# Mutations in a minibinder against DNA protection during starvation protein

The target was the bacterial DNA protection during starvation protein.

Target sequence: MKSNNLIELLNKNLSNLQLIYVKLHNYHWNVKGMNFKLIHEMTESYYDYFAEQYDEVAERIVQLGGKPFATLSDYSKNASLKEETKNDYDTKYILNSILSDFEALNKEYKEISKAAGDAEDAVTEALADDDVKWLEKEIWMVKASLY

Starting minibinder sequence: YHDASYEQAFRAYNQAVWLQANRDNFPSIRAFMDEASRRLREVQDFAARGEHYSPQARRLAPRTIHAYELALKRAAKLL

Modelled complex:
Amino acid sequence: MKSNNLIELLNKNLSNLQLIYVKLHNYHWNVKGMNFKLIHEMTESYYDYFAEQYDEVAERIVQLGGKPFATLSDYSKNASLKEETKNDYDTKYILNSILSDFEALNKEYKEISKAAGDAEDAVTEALADDDVKWLEKEIWMVKASLY
Amino acid sequence: YHDASYEQAFRAYNQAVWLQANRDNFPSIRAFMDEASRRLREVQDFAARGEHYSPQARRLAPRTIHAYELALKRAAKLL
């Protein structure tokens, strides 16, 4: 039982990954307007990435001797990202929502990376650093799209 | 679809997971570092040939390399 703090952080991350997965599908289905194809394809690329990270994080929790959250109730209770409750939004709204969530996730992965480093868990640290790199590139792309 | 490059990358990643979990079972920190360095070289050689590997292999091999580098840096502090 190497790191109860790290497992707690990973389970929070797991919960946020599920929440953003659902949110990105909402945008994928419901975006309207001139930028439909762009947003439709972008959100699909993003939720595919997070689906992969979701599985990787859950499996890492198991490898660490923890139990990954596996119910919608647990995800809802432990996620810090906000669900999308509007059904009338445009491209600019979607991009700002994604930007906000990506910045929160980036901070979360930096916290996981630090906690993994403190626990001398190089495998988890490398996992989190990988997501930081991906998120920072995508944040840059989303910001560029907003201007 | 999985291919040989993904299978090889996945095996290298699982080896890194095993090595880290078993660091205390090595006869010494030097023995751990020798084995980790050998396996790091193997995954580096694999990654260097990877222009046409699956997307998963191209992502997983660099992550595995990074994990070995972090583990070796920490082990060196214990010598």

All structures and outcomes here came from computation, not from laboratory measurement.

## R59H/L70H

The starting design served as the first template, the best design so far. In its helix 3, R59 grazed the target's E52 and D130, while L70 rested against A122, E125 and A126. Changing both to histidine was predicted to destabilize the complex severely. No reliable binding pose emerged. Losing leucine's nonpolar fit against the target alanines was a plausible cause, but neither mutation was tested alone.

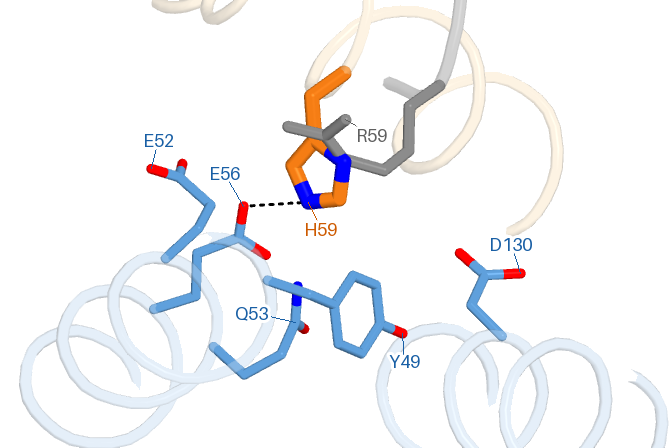
R59H is shown near target Y49, E52, Q53, E56 and D130, with the old side chain in gray, the new one in orange and target residues in blue. The close-ups each come from a single predicted structure, whose polar contacts are dashed; the description keeps to bonds found in a majority of the models.

## R63S

Binder R63, in helix 3, formed salt bridges with target E56 and D130 and lay against A126 and D130. With serine in its place, predicted affinity fell steeply. The binder could not be placed with confidence, probably because a short, neutral side chain could not span those acidic residues.

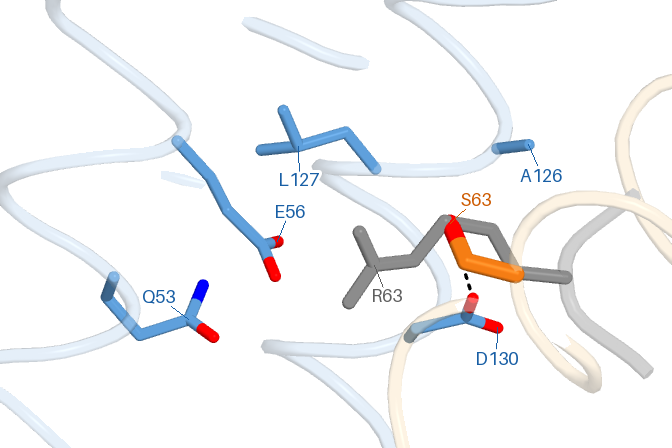
R63S is shown with target Q53, E56, A126, L127 and D130.

## Q20R/R74K

Q20, in binder helix 1, nestled against target D121, A122 and V123, hydrogen-bonding to D121 and the backbone of the others. R74, in helix 3, bonded to the target's G117 backbone, touched E120 and formed a salt bridge with E125. The Q20R/R74K variant came out far behind in the prediction. Its pose was uncertain, though either mutation could have upset the geometry of these polar contacts.

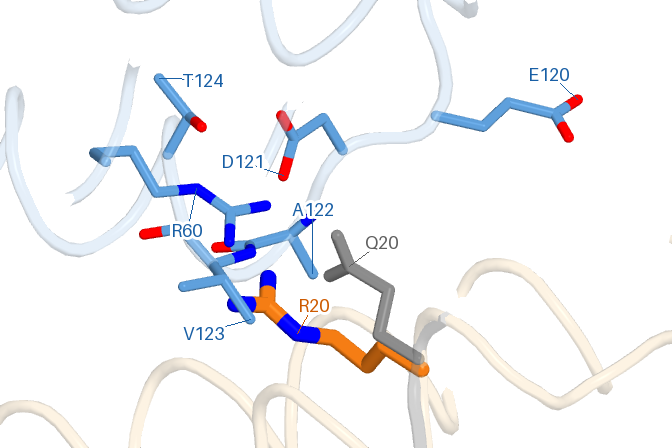
Q20R is overlaid on the template's pose beside target R60, E120, D121, A122, V123 and T124.

## A21L/R63E/A71S

This variant changed binder A21 in helix 1, which had no steady target contact, and A71 in helix 3, which brushed target A122. It also replaced R63, the partner of target E56 and D130. The combination was computed to be highly unfavorable, and it gave no dependable pose. Repulsion between the new glutamate and the target's acids seemed likely, although the other mutations may have contributed.

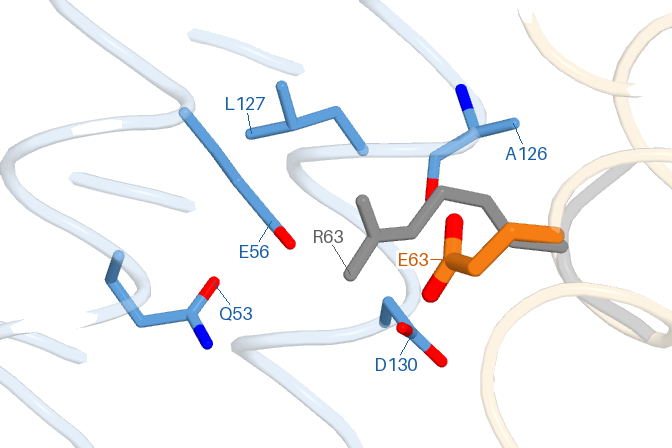
R63E is overlaid on the template's pose beside target Q53, E56, A126, L127 and D130.

## R74Y

Tyrosine replaced binder R74, which had contacted target G117, E120 and E125. Predicted affinity fell sharply, and the binding arrangement became uncertain. This template apparently relied on arginine's charge or reach near the target glutamates.

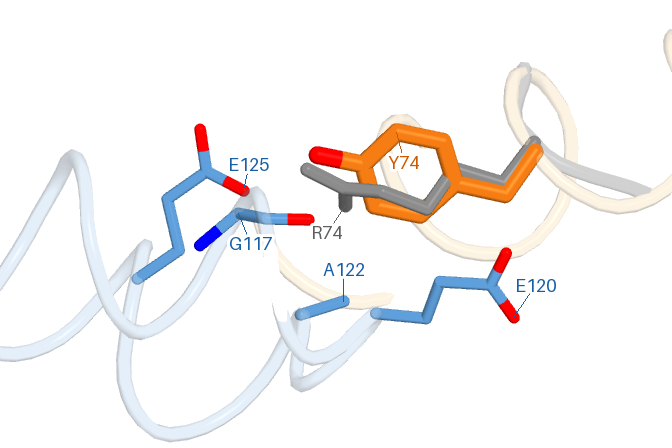
R74Y is overlaid on the template's pose beside target G117, E120, A122 and E125.

## L78K

Binder L78, near the end of helix 3, had no lasting contact with the target. Lysine there was predicted to stabilize the complex greatly, and the variant became the template.

K78 formed a salt bridge with target E120, which suggested that the gain came from placing a positive charge within reach of an acid. Elsewhere, binder Q20 gained a hydrogen bond to the target's E120 backbone but lost its bond to D121 and its packing against A122. Binder V17 lost its contact with target V123.

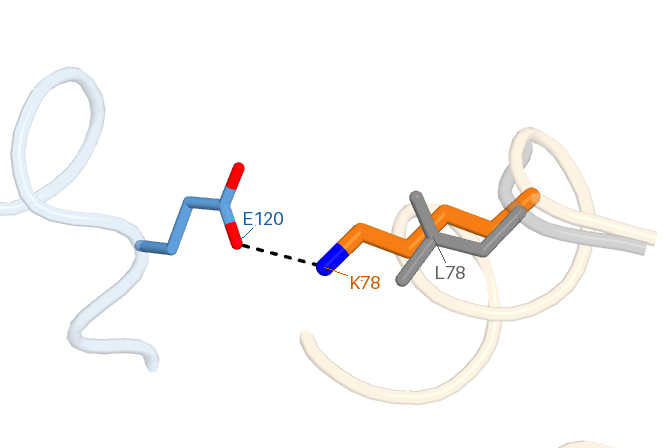
L78K is shown with target E120.

## Y13D/Q20Y

In helix 1 of the new template, Y13 leaned on target V123. Binder Q20 bonded to the backbone of target E120 and A122 and touched D121 and V123. With aspartate at 13 and tyrosine at 20, the variant came out far behind in the prediction.

D13 made no steady contact, while Y20 bonded to the backbone of target E120 and D121 and lay against them and V123. Binder R63 also lost its salt bridge to target D130. Reduced nonpolar cover of V123 and an added negative charge near an acidic surface may have hurt, but the mutations' effects could not be separated.

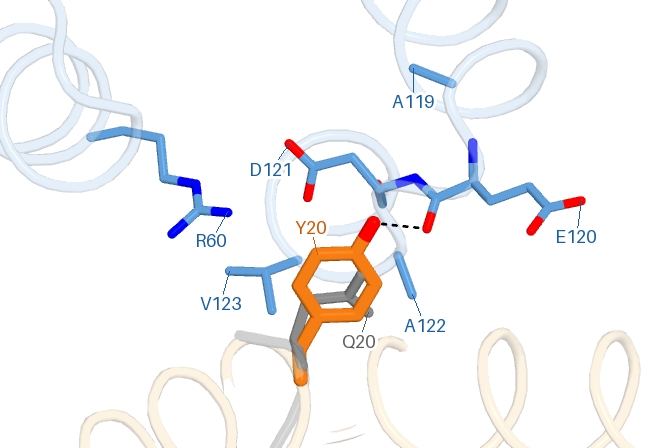
Q20Y is shown with target R60, A119, E120, D121, A122 and V123.

## R63Q/R74Y

Binder R63 paired with target E56 and D130 and touched A126 and L127, while binder R74 paired with E125 and touched E120. Replacing them with glutamine and tyrosine was predicted to destabilize the complex strongly. No trustworthy pose remained, perhaps because helix 3 had lost positive charge at separate acidic patches at once.

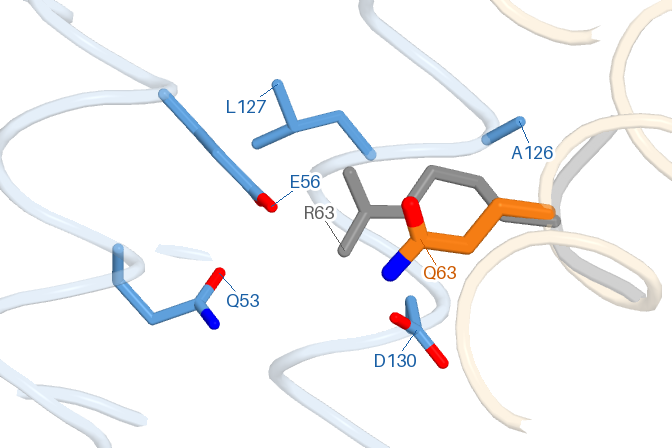
R63Q is overlaid on the template's pose beside target Q53, E56, A126, L127 and D130.

## Q20E/R74Y

Glutamate replaced binder Q20, which had bonded to the target backbone at E120 and A122, and tyrosine replaced R74, which had met target E120 and E125. Predicted affinity was essentially unchanged, and the template was kept.

E20 retained only packing against target V123. Y74 lay against E120 and hydrogen-bonded to E125, and binder R59 settled against target D130. Arginine at 74 was therefore not indispensable. K78 may have supplied charge that the earlier R74Y variant lacked, but Q20E was also new, and the contacts did not explain why losing the backbone bonds was tolerated.

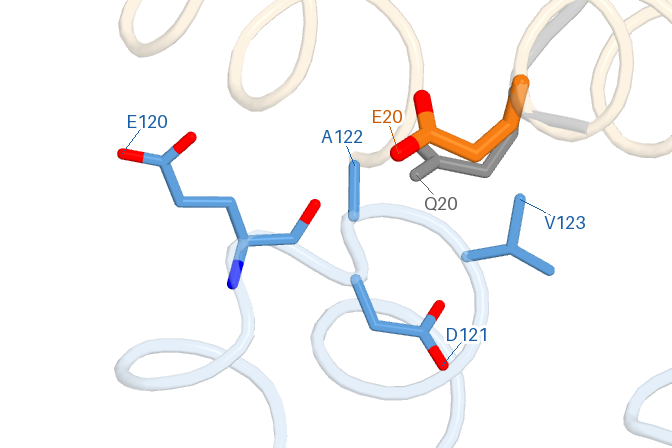
Q20E is shown with target E120, D121, A122 and V123.

## R74H

Binder R74, still touching target E120 and paired with E125, was changed to histidine. The mutation was computed to be very unfavorable. The binder found no well-defined position, possibly because the shorter, mostly neutral side chain could not secure this part of the interface.

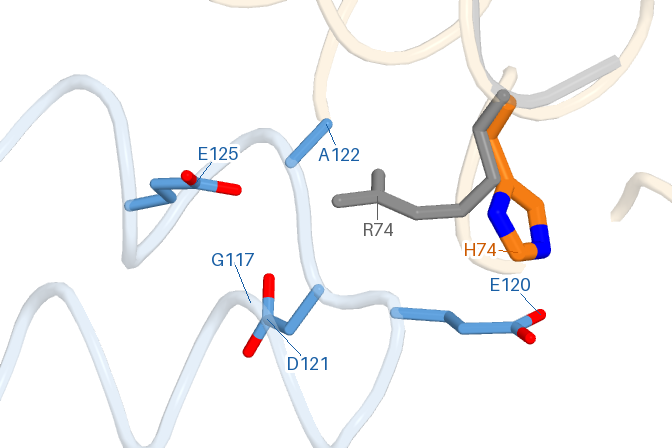
R74H is overlaid on the template's pose beside target G117, E120, D121, A122 and E125.

## R23W

R23, in binder helix 1, only skimmed target A119 and E120. With tryptophan there, predicted affinity fell.

W23 made no steady contact. Binder Q20 traded its bond to the target's E120 backbone for its earlier contacts with D121 and A122, and binder V17 returned to V123. Even with little direct contact, arginine may have provided useful attraction to the acidic target loop.

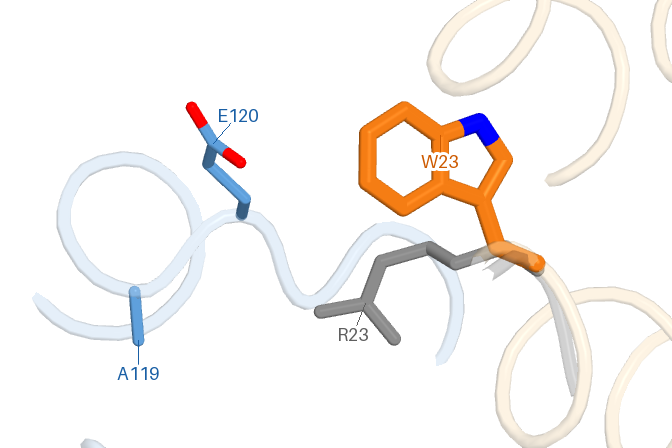
R23W is shown with target A119 and E120.

## A71M/R74H

In binder helix 3, methionine replaced A71, which scarcely reached target A122, and histidine replaced R74, which contacted E120 and E125. The pair came out ahead in the prediction and joined L78K in the template.

M71 packed against target A122, while H74 rested on G117 and E120 and hydrogen-bonded to E125. Since R74H alone had fared so poorly on the same template, A71M accounted for the difference between those variants. Its longer nonpolar side chain probably steadied the helix where histidine could make contact. Whether methionine would have helped beside R74 was not tested.

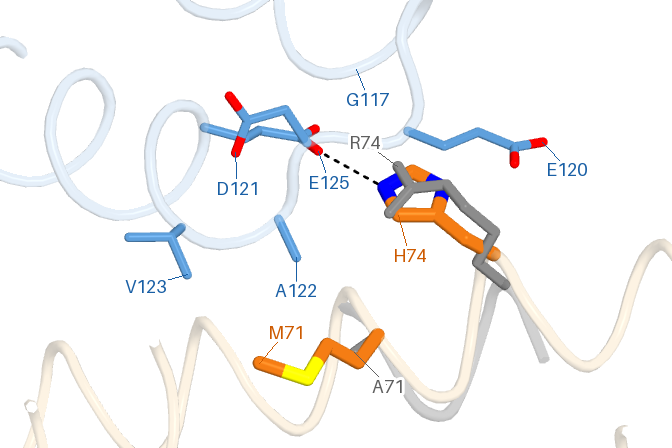
R74H and A71M are shown with target G117, E120, D121, A122, V123 and E125.

## R63A

Binder R63, still bridging target E56 and D130 and lying against A126, was shortened to alanine. This was predicted to destabilize the complex. A63 only grazed A126 and D130, so the lost salt bridges and packing were the likely cost. The penalty was milder than for R63S, perhaps because this template had more support elsewhere or because alanine suits a helix better.

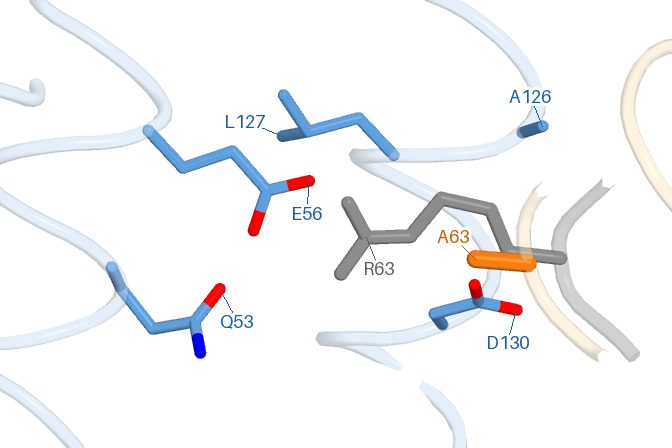
R63A is shown with target Q53, E56, A126, L127 and D130.

## H66F

H66, in binder helix 3, sat against target A126 and D129 and hydrogen-bonded to D129. Phenylalanine at this position was computed to be unfavorable. F66 kept the packing but could not form the hydrogen bond, suggesting that a ring beside this aspartate benefited from a polar group.

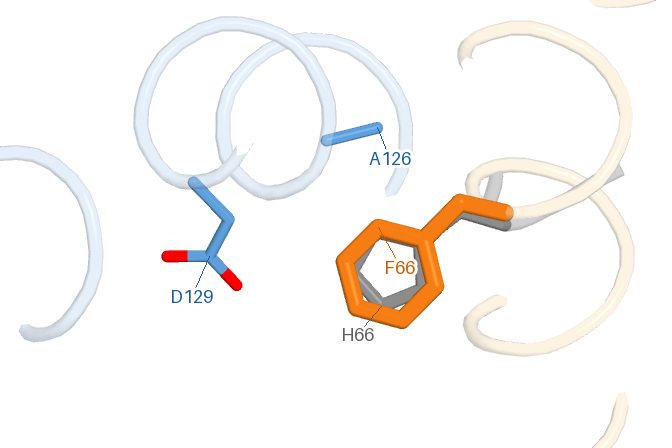
H66F is shown with target A126 and D129.

## F10K/Q56R/R59V

Binder F10 in helix 1 and Q56 in helix 3 had no steady target contacts, whereas binder R59 now formed a salt bridge with target E52. With F10K/Q56R/R59V, predicted affinity rose, and all three mutations entered the template.

Binder R56 took over the salt bridge to E52. K10 lightly touched target E59, V59 brushed target D130, and binder R23 gained packing against target E120. Position 56 may have offered a better approach to E52, and the added net positive charge may have suited the acidic surface, but no single mutation could be credited.

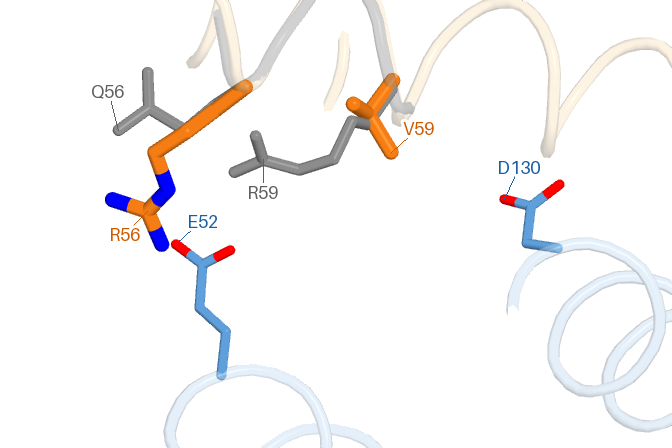
R59V and Q56R are shown with target E52 and D130.

## R56K/R63Y/A67F

In helix 3, binder R56 paired with target E52, binder R63 bridged target E56 and D130, and binder A67 just reached A122, V123 and A126. Changing them to lysine, tyrosine and phenylalanine left the variant far behind in the prediction, without a reliable pose. Losing R63 probably contributed, as before. A bulky ring at 67 may also have crowded the target, while the effect of R56K remained unknown.

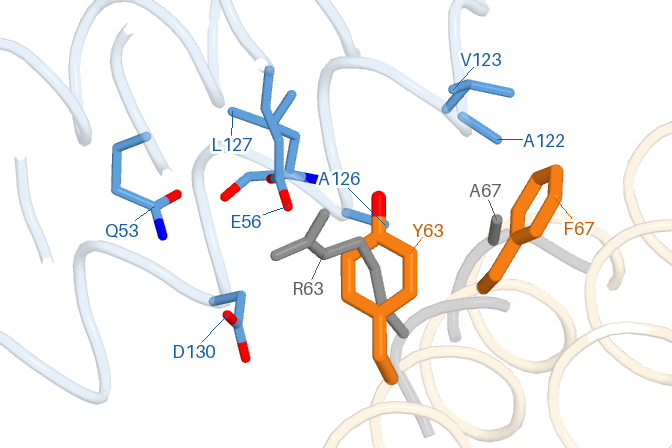
R63Y and A67F are shown with target Q53, E56, A122, V123, A126, L127 and D130.

## V59R/H74E/K78R

Binder V59 brushed target D130, H74 lay against G117, E120 and A122 while bonding to E125, and K78 paired with E120. With arginine at 59 and 78 and glutamate at 74, predicted affinity fell, so the template was kept.

R59 formed a salt bridge with target E52 and R78 preserved the one to E120, but E74 brought a negative charge close to E120. Binder M71 and R23 lost packing against target A122 and E120, respectively, and Q20 rearranged its hydrogen bonds. Repulsion at position 74 was a likely cause, though it was not isolated.

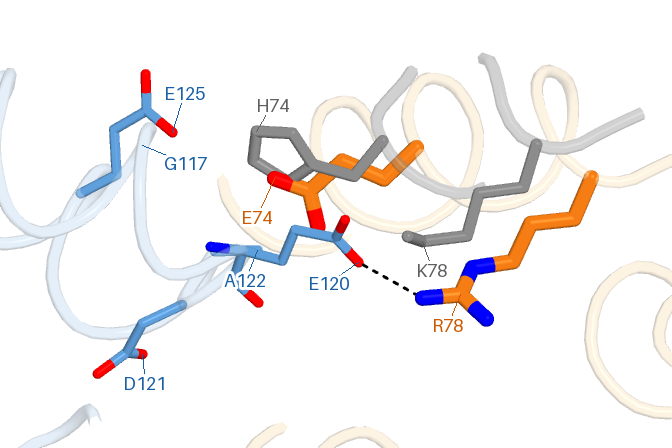
H74E and K78R are shown with target G117, E120, D121, A122 and E125.

## The final design: F10K/Q56R/R59V/A71M/R74H/L78K

The best design overall combined L78K, A71M/R74H and F10K/Q56R/R59V. It came out far ahead of the starting design in the prediction, with a confidently modelled interface.

Final sequence: YHDASYEQAKRAYNQAVWLQANRDNFPSIRAFMDEASRRLREVQDFAARGEHYSPRARVLAPRTIHAYELMLKHAAKKL

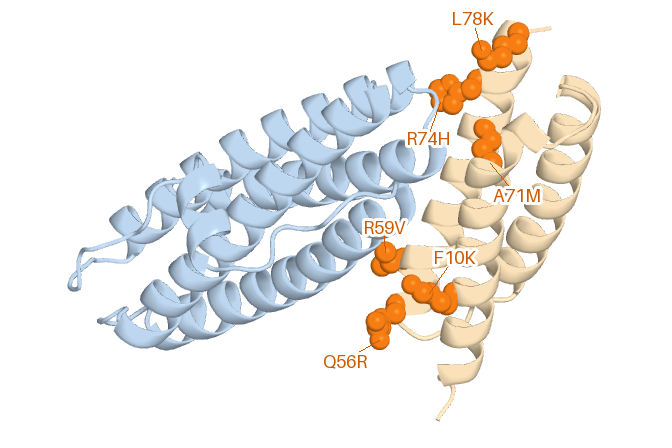
The whole final complex is shown with the target in pale blue, the binder in pale orange and the side chains that differ from the start as orange spheres.

## What the predictions favored for this target

The predictions favored positive side chains along binder helix 3, each within reach of target acids: R56 at E52, R63 between E56 and D130, and K78 at E120. Single mutations supported R63 and K78 directly, as well as R23 in helix 1 near target E120. At binder position 66, a ring able to hydrogen-bond to target D129 was preferred.

Between these charges, the target's A122, V123 and A126 offered a nonpolar patch, covered by binder Y13, V17, L70 and M71, with Q20 bonding to the neighboring target backbone. Position 74 depended on its surroundings. Arginine served in the early templates, histidine was favored only with M71, and tyrosine was tolerated alongside E20 and K78.

The changes to avoid were removing R63, replacing R23 with tryptophan and giving up the hydrogen bond at 66. Less directly, combined mutations argued against acidic residues at binder positions 13, 63 and 74, a polar replacement for L70 and a bulky side chain at 67.